Target, the uncharacterized lipoprotein syc1174_c of Synechococcus sp.: CAVGGYAGDALPLARAIASVSDRLITHPNVMNGASLYWPLPNVAYVEGYALDRFAAGDWQLQPVHCNRIGLLLDAAIEPELRIRHQQVAEAAQATLGLSVTAAVITDAPLGVTLRQADSGSTWGTIDRPDSLLRAADQLLKAGCEAIAVIARFPDDPGAIALQDYRQGQGVDPLAGAEAVISHLIVREFQVPCAHAPALQPLPLDASISPRSAAEELGHTFLPCVLAGLSRAPRYRSATESIAESIRPESVDVVIAPETAIGGPGILHWAARGIPILAVAENRSTLDLRPVDLGVPVQHLQTHLEAVGWLAAYKAGLDPAALSPGDRRLSYLNHSVQQATSG

Starting design, a 90-residue minibinder: SSEELKKLAEEIAKKLAEELAKELGVKVEVEVIVDGNRVMILIYVTVDGKRYLYLIVVEADDPEKLAEEIKEYIEELLKELKEELEKKLE

Computed backbone of the complex, before any changes:
């Protein structure tokens, strides 16, 4: 079992890792657009808060055949845009065999606003977190087992940052607020949750990055969210006795970008003594910060090296055997001295 | 480390939230989420039984630079929140 960190829009990567893993547990941002085009039966879609609880040993994951998904629609969504999302959900149900069993419109507009501060940070509000949670509660009482949130987001939440992202640069300016929305629901109700922002259709852009364009092909962001939620494992307390659960003790390898080494989830994995593969995100000058405060990681330049590492590991090899150079024995007694070169 | 970043962000946000609570007489709660080099600070303000959520998302990879950016940004946010809350209390 392997746990992956952020890799962006990375279906080719997810497919490669999954092909050399018995099971892959990963964050929605790795699988977001990908799960629509290529189902990966050994991949589990786990929301970020839940992934942290799993890494900490507080939660275990219960695999499911199919979740009954509830749609949570922000009252602020315009009628035409709401109909588009309804049609997409019904189409996903018909063509993918998903179960989307209930929908709720929030009792108040959620009031999501976003702007960039002069420092470059994102500032925002969610005016009615209570309305969000009340709508989620209604879906759960109706028997839904996973929640897809569709909140009305600003169409231009900091024009330069969104434009940079569409050109393949920078980060998604919406991602922080999306993470907060799913966090609120997962913490409160302990159910799988993902968010698909409701935005007006973006204009054609001849210079758009192909990876960004892939996210726009689905009419909305909703279909991949539904595909991921359909088989997302249920979150259970670690103290429960569950016959076929996935526990953190079953994780053999963690793969993460080097920029994410030091996150609370990674520290939990390091404390368990699990190999952590730190993959560089940039081929130019990489300023590797010290992460050696008791956390040895395997530094890799590319994700292809991570796939090779996993393939060797799964074959029963020590992956270090594939590195150049000789490995020498270390004697434990003091009577053996090694020559030193000075 | 991100644990040091989280503790620093929690300390700064808690201090500023206590100042806001004192000046406006409202209940304020703070939660910090760290996701890689992204720090998300959630500020819950309760006014007349209604709970409002304000969020700050800061992206940095250097703990010392992040601490300075968080402090400056939270002070700016405190000014804006004070103005908004005074409007809502009227």
């Amino acid at each position: 079992c392997a746990v992956g960190g952020y890799a962006g829009d990375a279906l080719p990567l997810a497919r490669a890792i999954a092909s050399v893993s018995d099971r892959l547990i990963t964050h929605p941002n790795v699988m977001n657009g990908a799960s629509l085009y290529w189902p990966l039966p050994n991949v589990a879609y786990v929301e970020g808060y839940a992934l942290d609880r799993f890494a900490a040993g507080d939660w275990q994951l219960q695999p499911v055949h199919c979740n009954r998904i509830g749609l949570l629609l922000d009252a602020a969504i315009e009628p035409e845009l709401r109909i588009r999302h309804q049609q997409v959900a019904e189409a996903a149900q018909a063509t993918l065999g998903l179960s989307v069993t209930a929908a709720v419109i929030t009792d108040a507009p959620l009031g999501v606003t976003l702007r960039q501060a002069d420092s470059g940070s994102t500032w925002g509000t969610i005016d009615r977190p209570d309305s969000l949670l009340r709508a989620a509660d209604q879906l759960l009482k109706a028997g839904c087992e996973a929640i897809a949130v569709i909140a009305r987001f600003p169409d231009d939440p900091g024009a330069i940052a969104l434009q940079d992202y569409r050109q393949g640069q920078g980060v998604d300016p919406l991602a922080g607020a999306e993470a907060v929305i799913s966090h609120l629901i997962v913490r409160e109700f302990q159910v799988p949750c993902a968010h698909a922002p409701a935005l007006q259709p973006l204009p054609l852009d001849a210079s758009i990055s192909p990876r960004s364009a892939a996210e726009e092909l689905g009419h909305t962001f909703l279909p991949c969210v539904l595909a991921g939620l359909s088989r997302a494992p249920r979150y259970r307390s670690a103290t429960e006795s569950i016959a076929e659960s996935i526990r953190p003790e079953s994780v053999d390898v963690v793969i993460a970008p080097e920029t994410a080494i030091g996150g609370p989830g990674i520290l939990h994995w390091a404390a368990r003594g699990i190999p952590i593969l730190a993959v560089a995100e940039n081929r130019s000058t990489l300023d590797l910060r010290p992460v050696d405060l008791g956390v040895p990681v395997q530094h890799l330049q590319t994700h292809l090296e991570a796939v090779g590492w996993l393939a060797a590991y799964k074959a029963g090899l020590d992956p270090a055997a594939l590195s150049p150079g000789d490995r020498r024995l270390s004697y434990l007694n003091h009577s053996v001295q090694q020559a030193t070169s000075g | 480390s991100s644990e040091e970043l989280k503790k620093l962000a929690e300390e700064i946000a808690k201090k500023l939230a206590e100042e806001l609570a004192k000046e406006l007489g409202v209940k304020v709660e703070v939660e910090v989420i760290v996701d890689g080099n992204r720090v998300m600070i959630l500020i819950y303000v309760t006014v007349d039984g209604k709970r409002y959520l304000y969020l700050i998302v800061v992206e940095a990879d250097d703990p010392e630079k992040l601490a300075e950016e968080i402090k400056e940004y939270i002070e700016e946010l405190l000014k804006e929140l004070k103005e908004e809350l005074e409007k809502k209390l009227e």

The site centered on a target strand, S121 to I126, which paired through its backbone with the binder's third strand. Beside it, a target helix presented G176, V180, H183, L184 and R187 to the binder's sheet. All complexes described here were modeled, and the outcomes were predicted from them rather than measured. Each variant was made from and compared with the reference, the best design so far. Substituted positions always belong to the binder.

## Variant 1: Y73→M

Y73, in the binder's second helix, lay against target S121 and W123. Methionine left predicted affinity essentially unchanged, and the starting design remained the reference. M73 kept both contacts and reached target T122, suggesting that a flexible nonpolar chain could stand in for tyrosine.

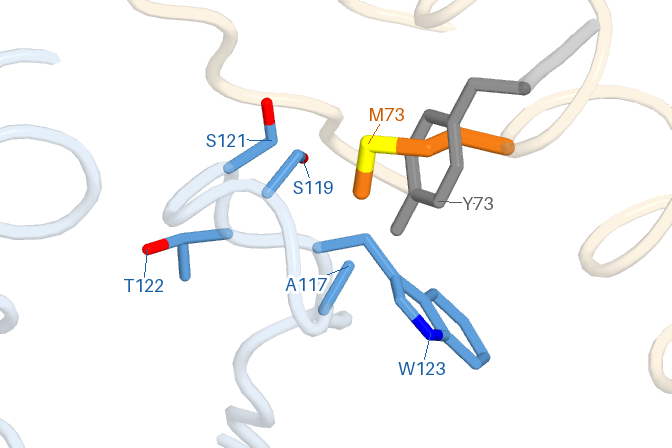
Y73→M, with the old side chain in gray, the new one in orange, and target residues including S121, T122 and W123 in blue. Throughout, dashed lines are the polar contacts of just the one model drawn; the text goes by what most predictions agree on, which may be fewer bonds.

## Variant 2: E80→M

E80, further along that helix, formed a salt bridge with target R115. The variant ranked level with the reference and was not kept. M80 found no stable partner, so the bridge either contributed little or was offset by new contacts elsewhere, such as binder S1 with target L293.

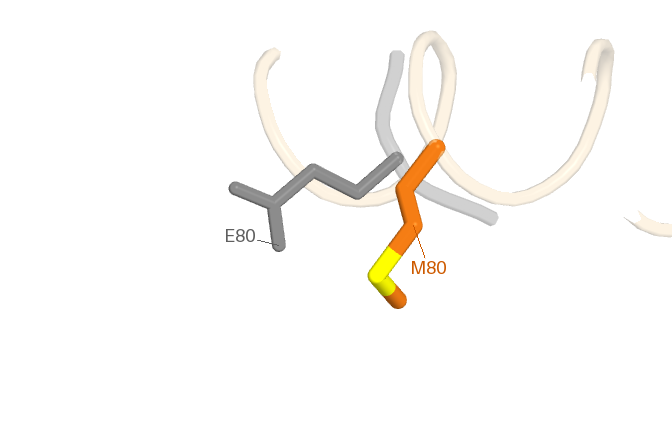
E80→M, with the old binder superimposed on the new pose and no target residue near enough to draw.

## Variant 3: Y73→F

This substitution removed the hydroxyl from the tyrosine resting on target S121 and W123. Predicted affinity increased, and the variant became the reference. F73 contacted only W123, while binder I56 met S121. Since methionine had brought no gain, the position seemed to favor a ring without a polar tip.

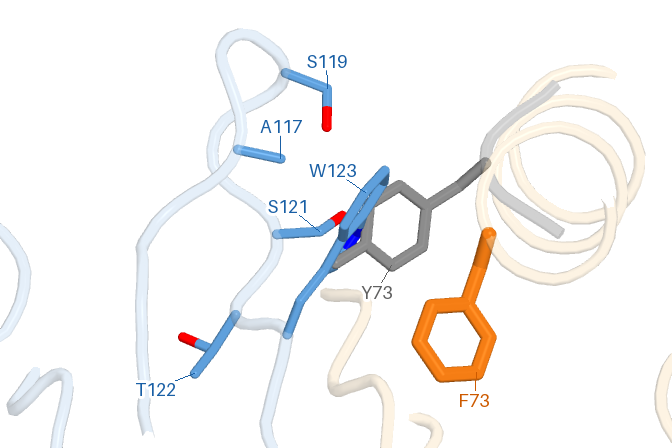
Y73→F beside target S121, T122 and W123.

## Variant 4: E31→Y and V58→T

E31, in the first strand, made a hydrogen bond to target H183 and a salt bridge with R187; V58, in the third, grazed target S121. The pair ranked far lower and was discarded. No reliable pose emerged. Loss of the glutamate's polar contacts was a plausible cause, but the threonine's effect could not be separated.

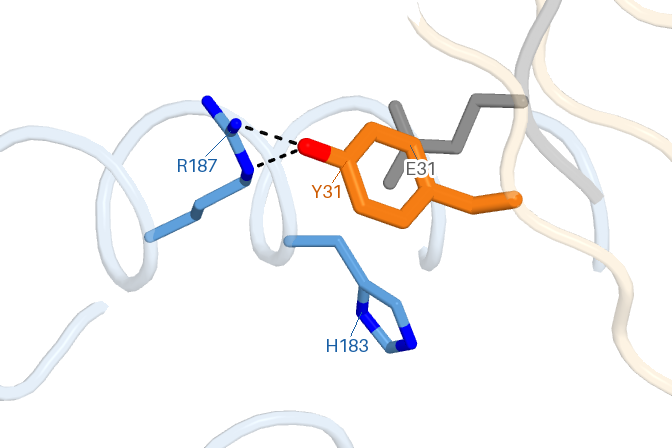
E31→Y with target H183 and R187.

## Variant 5: S2→P and L55→F

S2, in the first helix, hydrogen-bonded to the backbone of target G262 and G263. L55, in the third strand, contacted target G124 and I126. The predicted effect was positive, and both substitutions were carried forward. P2 rested on target G262 and L293. F55 preserved the backbone bond to G124 and reached target L114, T125, A177 and V180. The larger ring probably filled the space between strand and helix better, although neither substitution was tested alone.

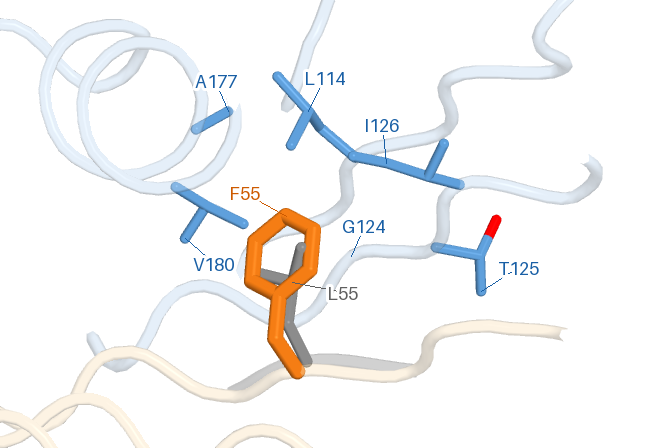
L55→F among target L114, G124, T125, I126, A177 and V180.

## Variant 6: F55→Y

A hydroxyl was added to the ring lying among target L114, A177 and V180. Predicted affinity decreased, so F55 stayed. Y55 hydrogen-bonded to the backbone of target T113 but lost L114, and the pose shifted. The new bond apparently did not repay the cost of fitting a polar group into a largely nonpolar pocket.

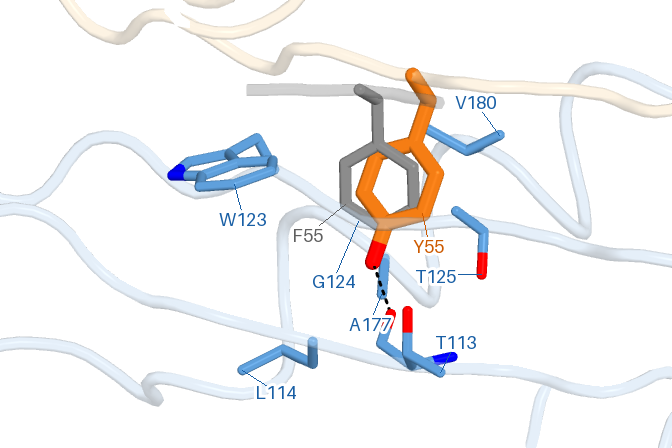
F55→Y with target T113, L114, G124, A177 and V180.

## Variant 7: M40→R

M40, in the second strand, only brushed target G176, A179 and V180. Arginine made no appreciable difference to the ranking and was not retained. R40 leaned on A179, perhaps using its aliphatic stem much as methionine had.

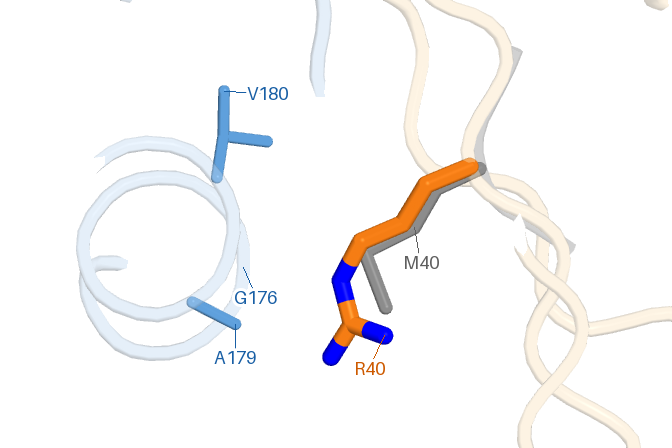
M40→R opposite target G176, A179 and V180.

## Variant 8: M40→F

The same methionine, loosely touching the target helix, was replaced with phenylalanine. Predicted affinity was slightly higher, making this the reference. F40 lay against target A179, V180 and H183, and may have covered the helix better. The pose also shifted: binder D35 gained a hydrogen bond to target H27, while binder E31 lost its bond to H183.

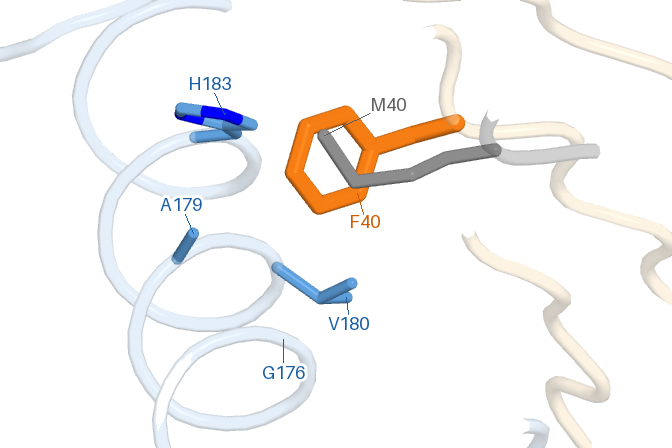
M40→F with target G176, A179, V180 and H183.

## Variant 9: S1→F and L53→N

The terminal S1 made marginal contact with target L267. L53, in the third strand, paired with the backbone of target I126 and nestled among I126, P129 and L184. Predicted affinity decreased sharply, and neither substitution was kept. F1 remained peripheral, whereas N53 held the backbone pairing but lost the packing against I126 and L184. That loss was the likelier cause, though F1 could have contributed.

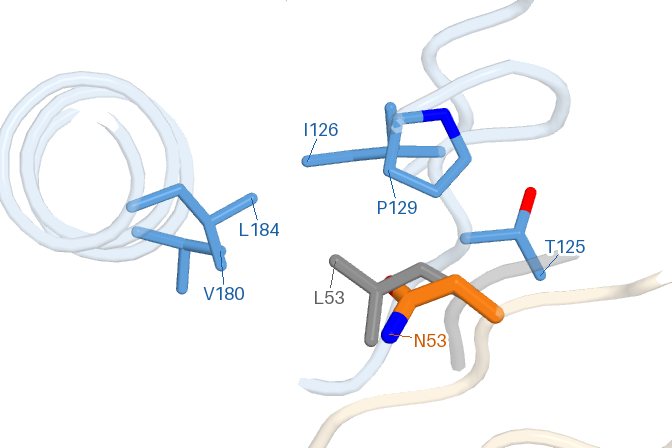
L53→N near target I126, P129, V180 and L184.

## Variant 10: Y52→D

Y52, in the third strand, lay along target loop residues D127 and R128 and hydrogen-bonded to the latter. The predicted effect was neutral, leaving the reference in place. D52 bonded to the backbone of R128 but brought its negative charge near D127. New contacts, including a hydrogen bond from binder Y44 to target R187, may have balanced the repulsion.

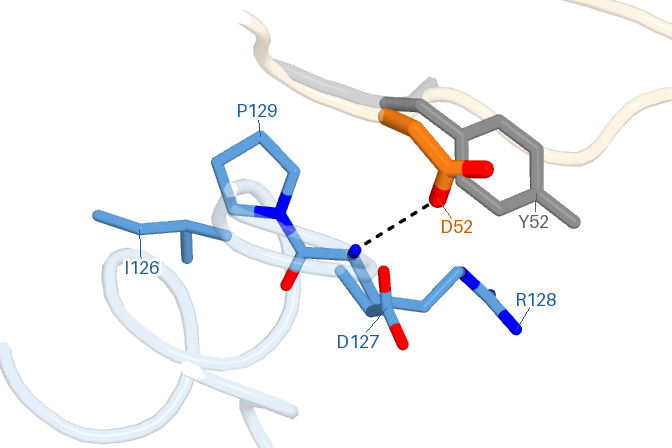
Y52→D alongside target I126, D127, R128 and P129.

## Variant 11: I33→F and Y52→K

I33, in the first strand, touched target Y49 and H183, and Y52 touched target D127 and R128. This variant ranked higher and became the reference. F33 sat against H183, K52 formed a salt bridge with D127, and binder P2 settled on target G262 and G263. Either the ring or the complementary charge could have helped, and the tolerance of aspartate at position 52 cautioned against crediting charge alone.

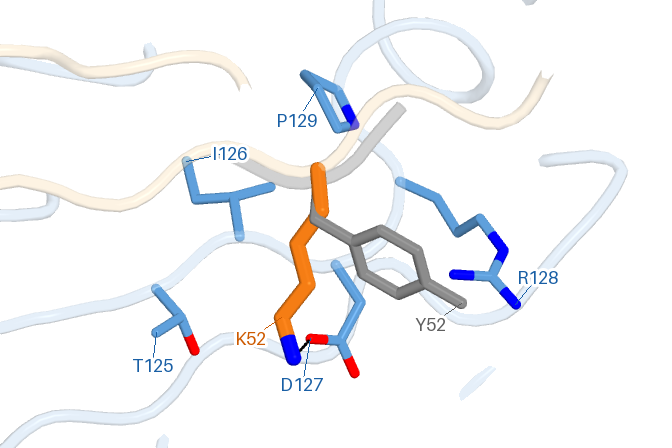
Y52→K alongside target D127, R128 and P129.

## Variant 12: L53→E

L53, in contact with target I126, P129 and L184, was now substituted alone. Predicted affinity was lower, and leucine was retained. E53 kept its backbone bond and packing with I126 but lost P129 and L184. As with asparagine, strand pairing survived, suggesting that this patch also called for a hydrophobic side chain.

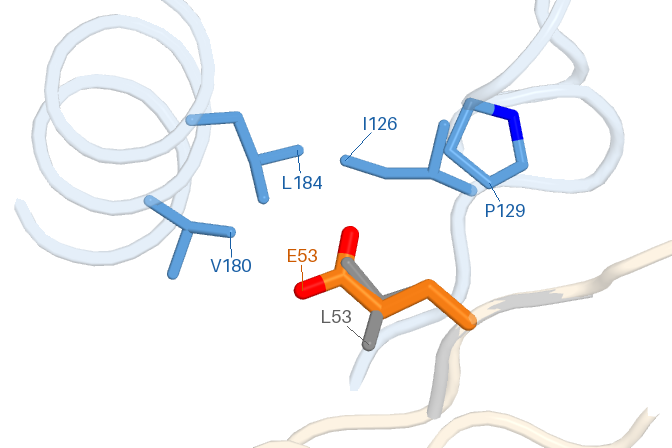
L53→E near target I126, P129, V180 and L184.

## Variant 13: P2→D

P2 rested on the target loop at G262 and G263. Aspartate had a negative predicted effect and was not adopted. D2 made only glancing contact with those glycines and with target T259, A260 and L288. A carboxylate with no positive partner probably suited this surface less well than the compact proline ring.

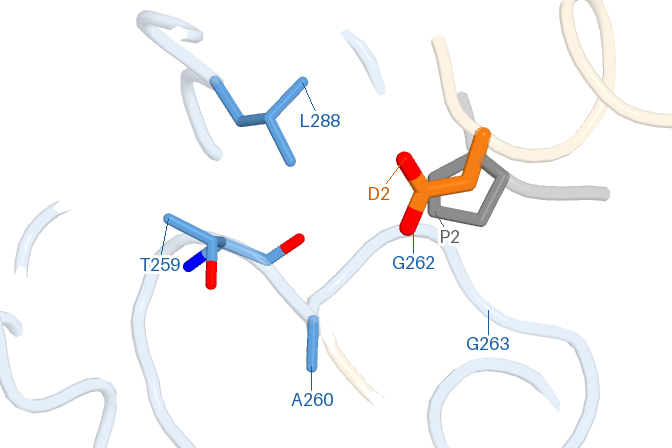
P2→D with target T259, A260, G262, G263 and L288.

## Variant 14: K50→Q and Y54→Q

In the third strand, K50 sat near the like charge of target R128, and Y54 covered target T125. Predicted affinity stayed about the same, and the reference stood. Q50 hydrogen-bonded to R128 and Q54 to T125. These gains may have been cancelled elsewhere, as binder F55 lost target L114 and binder I56 lost target W123.

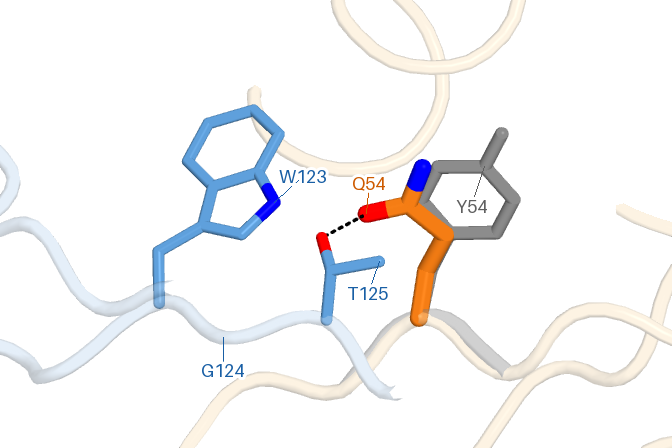
Y54→Q beside target W123, G124 and T125.

## Final design and target preferences

Variant 11 was the best overall and ranked far higher than the start. It carried S2→P, I33→F, M40→F, Y52→K, L55→F and Y73→F, and its interface was predicted with confidence.

Final sequence: SPEELKKLAEEIAKKLAEELAKELGVKVEVEVFVDGNRVFILIYVTVDGKRKLYFIVVEADDPEKLAEEIKEFIEELLKELKEELEKKLE

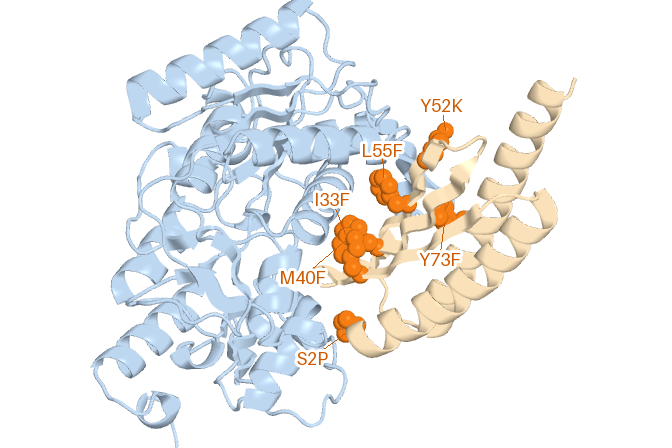
The final complex, with the target in pale blue, the binder in pale orange and side chains differing from the start as orange spheres.

The predictions favored a binder whose positions 53, 55 and 57 paired with the backbone of target I126, G124 and T122, with nonpolar side chains around that pairing. Leucine suited position 53, against target I126, P129 and L184. Phenylalanine suited position 55 between the target's strand and helix, position 73 on target W123 and, by a slight margin, position 40 on the helix. At the edge, proline at position 2 was preferred to aspartate.

The case for binder F33 on target H183, and for the salt bridges from binder E31 and K52 to target R187 and D127, rested on paired substitutions and was less certain. The predictions disfavored polar or charged residues at position 53 and a ring hydroxyl at 55 or 73, and added hydrogen bonds did not by themselves ensure a higher ranking.